Student: A phenylalanine on a strand sits at the heart of this site on an Atg8 ubiquitin-like protein from unclassified Klosneuvirinae. The binder is a 94-residue minibinder.

Target: MWKYVFSKNPAPVRNGYEFKMQHSFEKRKEESKKIIEKYQNKVPVIIEKGEASLLPNPVKQKFLLQKDLTIGQYLYIIRKQINIDSTESIFLIVNESYIPPNSATIGEVYDKYADKDGFLYITYSAQQVFG

Starting binder: SLSEKETAKILKELLYQLYDVLEDDEAFDKKMDEIFEFADANIDREEVKEALHLLKIEIQYLFSPIDDETEEEEEKARKEVKRLIRDFIKKHLQ

How do they meet?

Tutor: All structures and outcomes here come from computation, not measurement. That phenylalanine is target F63, flanked by binder Y61, P65 and I66. The binder's 64–69 loop pairs its backbone with target K62 and L64, while its third helix lies against the target helix bearing Q73, Y76, I77 and K80.

Student: Each mutant is compared with the incumbent, the best design so far. What do D25E, S64A and I66M do?

Tutor: They are predicted to be harmless, with no clear gain, so the start stays. Binder A64 and M66 keep the backbone pairing, and the longer methionine also reaches target E31, I35, P44 and F119. E25 forms a salt bridge with target K42, but binder D67 loses its hydrogen bonds to the target backbone, perhaps offsetting these gains.

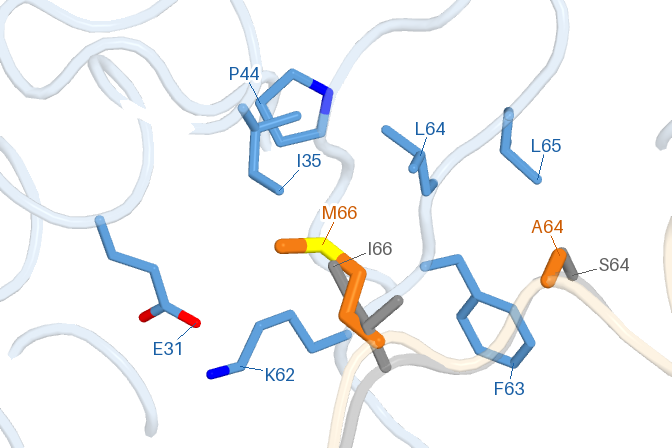
I66M and S64A near target I35, P44, F63 and L64, with old side chains gray, new ones orange and target residues blue. Dashes in these pictures mark polar contacts in a single prediction; the description keeps to bonds found in a majority of the models.

Student: And Y19I, Q60R and P65G?

Tutor: That mutant is predicted to be very harmful, and yields no reliable complex. Binder Q60 had touched target Q66, and P65 had rested on target K60 and F63. Glycine may loosen the loop, though Y19I, away from the interface, could also disturb the fold.

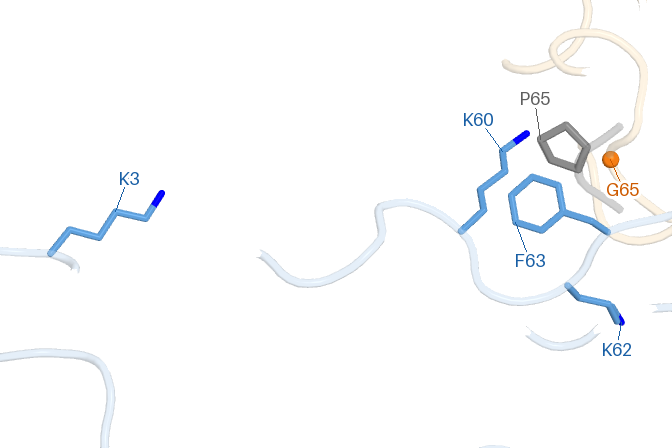
P65G beside target K60, K62 and F63.

Student: What about L62Y, D67W and E73W?

Tutor: The prediction is again very harmful, with no trustworthy placement. Binder L62 had touched target W2, while D67 and E73 lay against target K62 and K60. Trading two acids for bulky rings plausibly suits those lysines poorly.

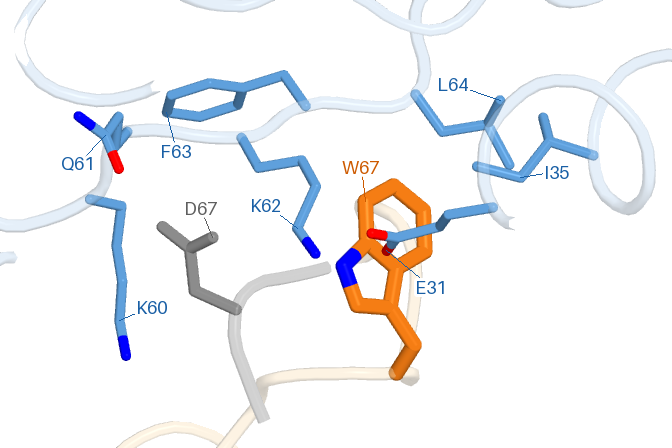
D67W overlaid on the earlier pose, near target E31, K60 and K62.

Student: How do D25E, H53A and I57A fare?

Tutor: Together they are predicted to be helpful, and become the incumbent. Binder position 53 loses its hydrogen bond to target Q73, and 57 keeps Q73 but gives up target L69 and I77. E25 only grazes target Y39 and K42. Binder Y61 gains target L65, and binder D68 gains a backbone hydrogen bond to target K60. Smaller side chains may let the helix settle better, but no change is isolated.

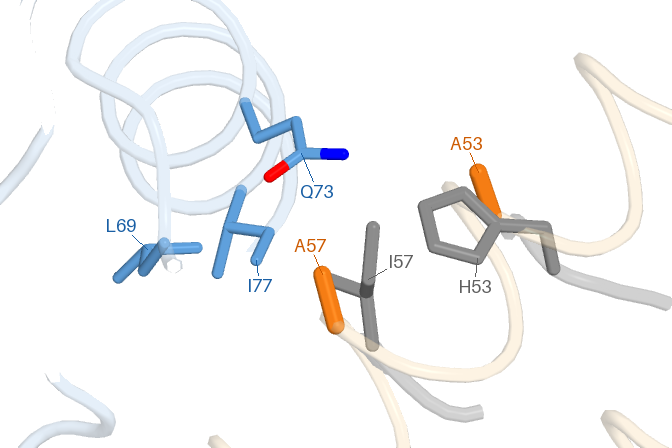
I57A and H53A facing target L69, Q73 and I77.

Student: From there, Q60E, P65S and D67S?

Tutor: These are predicted to be strongly harmful. Binder E60 still meets target Q66, but S65 keeps only target F63. In the incumbent, D67 forms a salt bridge with target K62, despite the like-charged target E31 nearby. Serine makes no lasting contact, so losing that bridge may contribute.

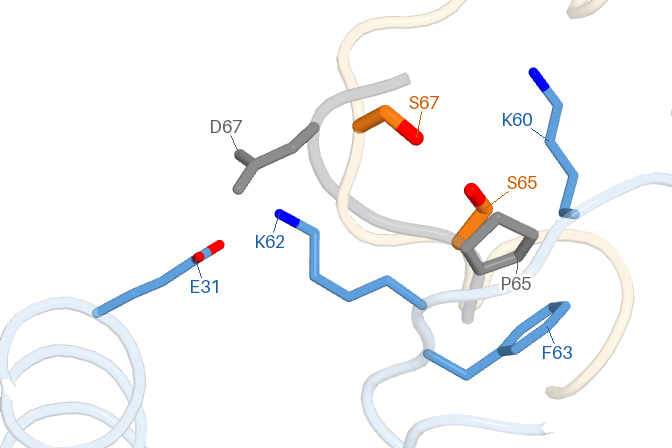
P65S and D67S near target E31, K60, K62 and F63.

Student: Y61K, P65K and D68F?

Tutor: Very harmful, the prediction says, and no dependable complex emerges. Binder Y61 had nestled among target F63, L65, Y74, I77 and Q81. Lysine would put a charge in that largely hydrophobic pocket, while the other changes remove the loop's proline and one of its acids.

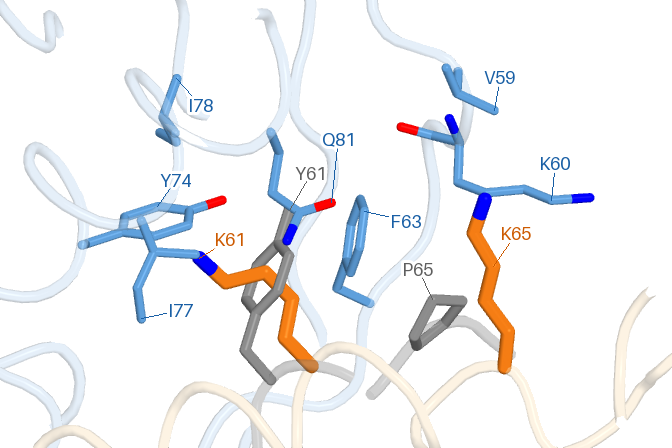
Y61K and P65K overlaid on the earlier pose, near target F63, Y74, I77 and Q81.

Student: What happens with A53R, L54D and D67N?

Tutor: The trio is predicted to be highly harmful. Binder R53 finds no stable partner, and D54 only brushes target Y76, whose ring leucine had rested against. N67 is close to aspartate in size but uncharged, and the bridge to target K62 disappears.

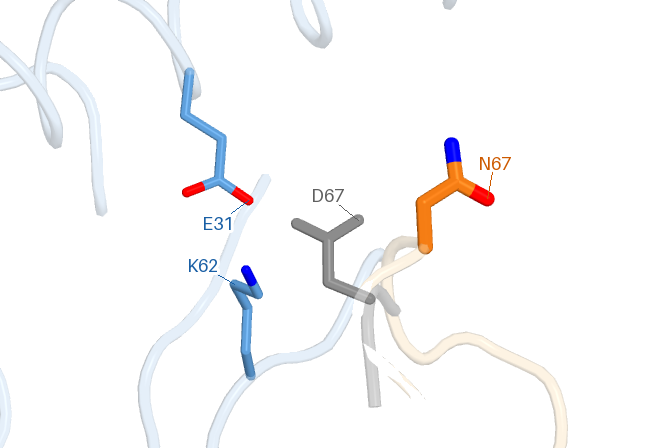
D67N near target E31 and K62.

Student: And A53G, A57T and D67Y?

Tutor: They too are predicted to be very harmful, leaving the binder's position uncertain. Glycine and threonine favor helices less than alanine, which may weaken the stretch facing target Q73. Tyrosine also cannot replace the charge pairing with target K62.

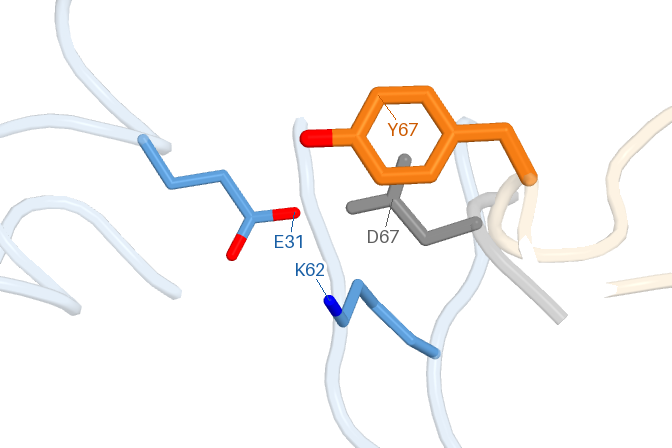
D67Y overlaid on the earlier pose, near target E31 and K62.

Student: What of E25Y, L54I and S64W?

Tutor: This set is predicted to be severely harmful. Binder Y25 meets target Y39, and I54 retains target Y76. W64 hydrogen-bonds to target E31 and reaches I35, F63 and F119, but its backbone bond to target L64 goes. The binder shifts, losing its hold on target Q73 and Q66, so the new contacts may come at the expense of the overall fit.

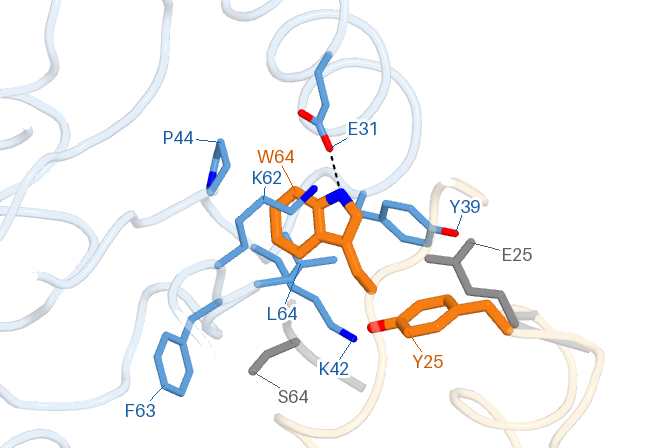
S64W and E25Y near target E31, Y39, F63 and L64, with the old binder overlaid on the new pose.

Student: E25M, A53E and E73D?

Tutor: These are predicted to be harmless, and the incumbent stays. Binder positions 25 and 53 hardly engage the target before or after. The shorter D73 preserves the salt bridge to target K60, suggesting either acid serves.

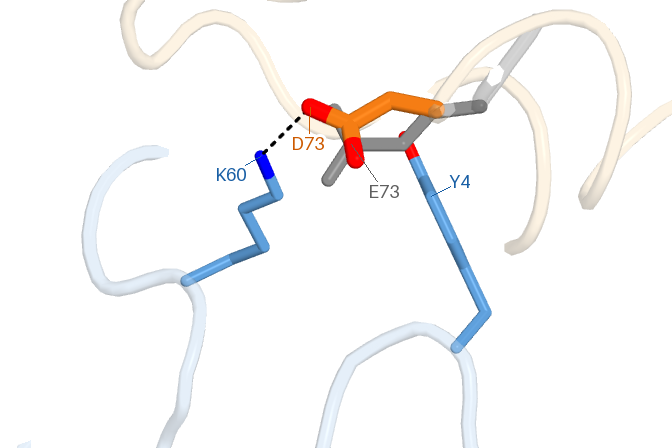
E73D near target Y4 and K60.

Student: How about K56N, S64K and E69Y?

Tutor: The result is predicted to be very harmful, with no convincing binding mode. Binder K56 had formed a salt bridge with target D68, which asparagine cannot. The other changes put a lysine beside the strand pairing and remove an acid near target K60, possibly making the loop less welcome there.

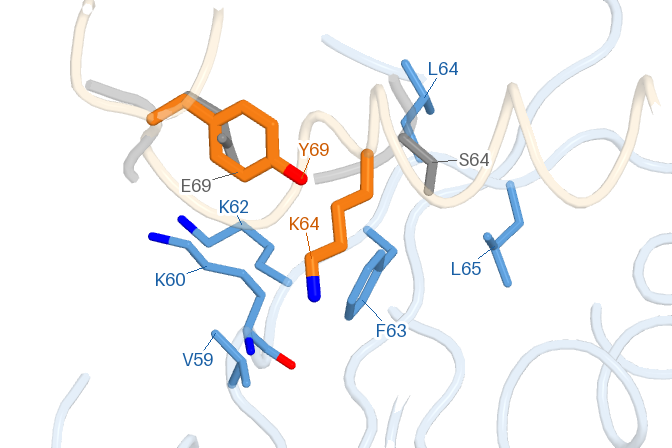
S64K and E69Y overlaid on the earlier pose, near target K60, K62 and L64.

Student: And E58P, I66V and E73Q?

Tutor: A very harmful outcome is predicted, again without a reliable complex. Binder E58 and E73 had paired with target K80 and K60, and both charges vanish. Proline probably disrupts the helix, and valine offers less surface to target F63 and L64.

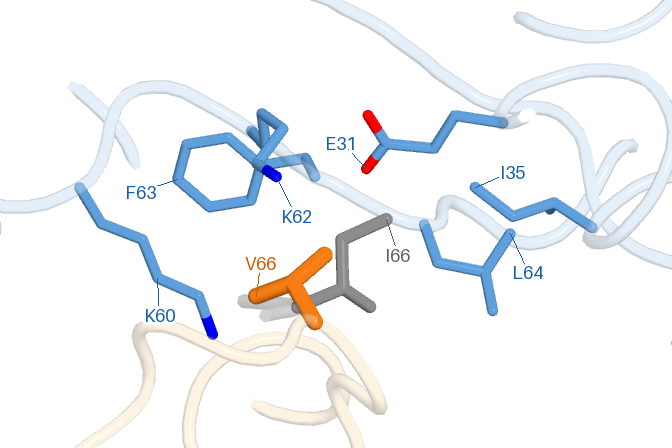
I66V beside target K62, F63 and L64.

Student: What do E25L, E58D and Q60G give?

Tutor: They are predicted to be strongly harmful. Binder D58 keeps the bridge to target K80 and hydrogen-bonds to target Y76, but leaves target I77. G60 loses target Q66, Y61 loses target L65, and L25 has no lasting partner. Keeping the charge does not rescue this combination.

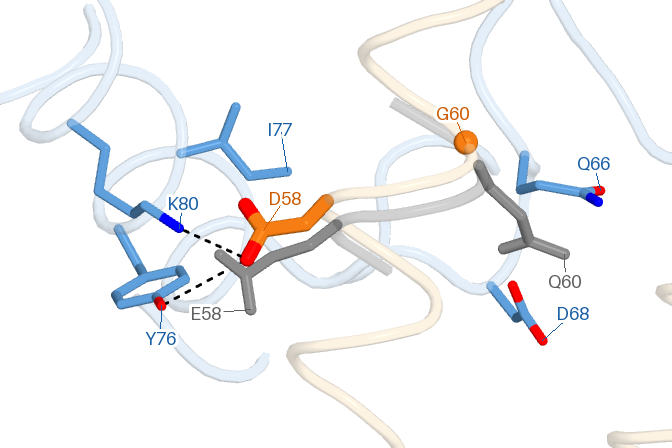
E58D and Q60G near target Q66, Y76, I77 and K80.

Student: A57S, D67Q and L84I?

Tutor: This mutant is predicted to be very harmful. Binder S57 only skims target Q73 and I77, and I84 loses leucine's faint touch on target K80. Q67 still lies against target K62 but without a salt bridge, hinting that charge matters there.

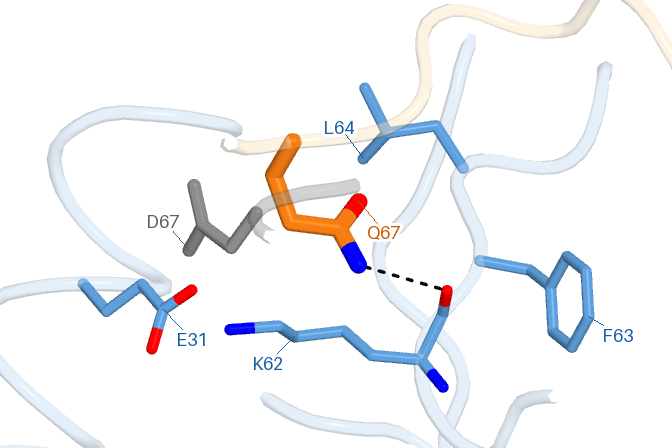
D67Q near target E31 and K62.

Student: What about S64A, I66M and E74K?

Tutor: They are predicted to be helpful, giving a new incumbent. The backbone pairing survives, and binder M66 adds target E31, I35, P44 and F119 to isoleucine's contacts, its flexible chain plausibly filling the hollow better. Binder position 74 has no lasting target contact either way. S64A and I66M brought no clear gain earlier, with D25E, so E74K or the alanines now at 53 and 57 may matter.

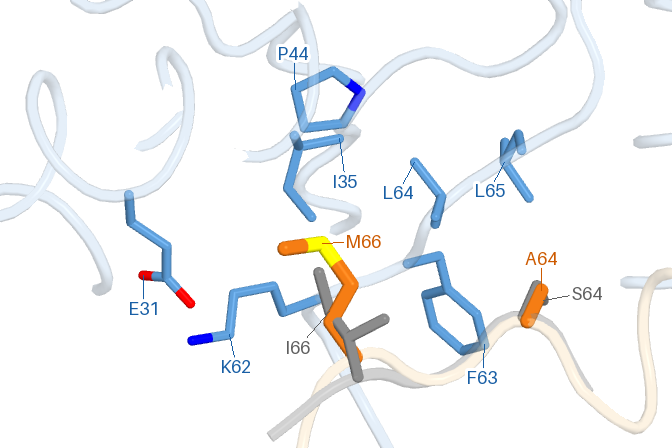
I66M and S64A near target I35, P44, F63 and L64.

Student: And K49R, E58Q and E72K?

Tutor: That combination is predicted to be harmful, though less drastically than the earlier setbacks. Binder positions 49 and 72 stay clear of the target. Q58 keeps target I77 but loses Y76 and the bridge to K80, the likeliest cost, even though binder Y61 gains a hydrogen bond to target Q81.

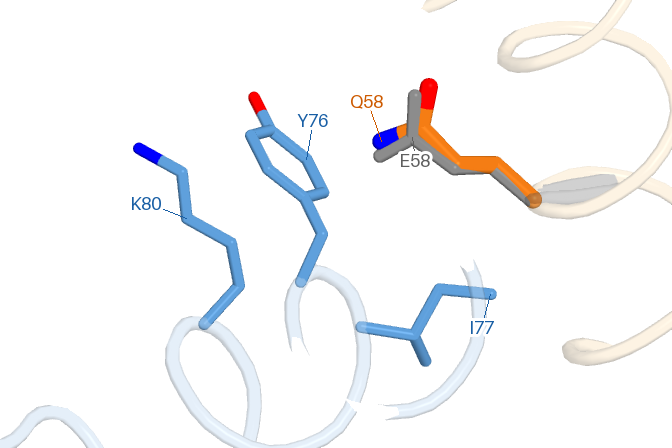
E58Q beside target Y76, I77 and K80.

Student: Which design comes out best?

Tutor: The one carrying D25E, H53A, I57A, S64A, I66M and E74K. It has a confident modelled interface and is predicted to be far better than the start.

Final binder: SLSEKETAKILKELLYQLYDVLEDEEAFDKKMDEIFEFADANIDREEVKEALALLKAEIQYLFAPMDDETEEEKEKARKEVKRLIRDFIKKHLQ

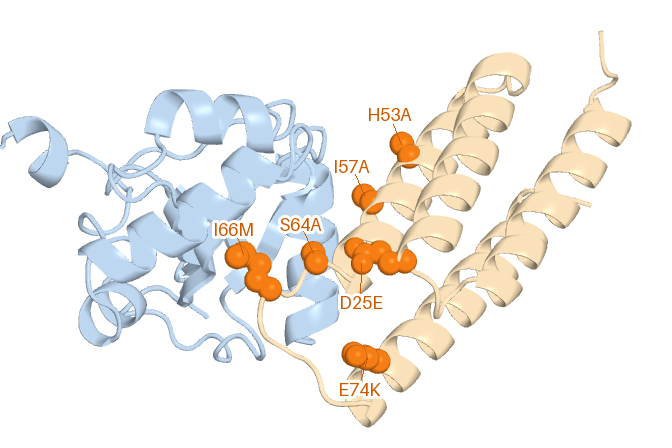
The final complex, with the target pale blue, the binder pale orange and side chains that differ from the start as orange spheres.

Student: So what does this target want?

Tutor: Changes always came in threes, so single positions remain inferences. The predictions favor two hydrophobic anchors around target F63: an aromatic at binder 61, toward target L65, Y74 and I77, and a long, flexible side chain at 66, toward target I35, P44 and F119. Between them, they favor a small residue at 64 and proline at 65, with the backbone paired to target K62 and L64.

Around that core, they favor acids at binder 58, 67 and 73, facing target K80, K62 and K60. Along the helix, they favor leucine at 54 against target Y76, alanine at 57 against target Q73 and glutamine at 60 against target Q66, while 25 and 53 allow some variety. They disfavor neutralizing those acids, charging the aromatic anchor, crowding the loop with bulky rings, or putting glycine or proline in the contact helix.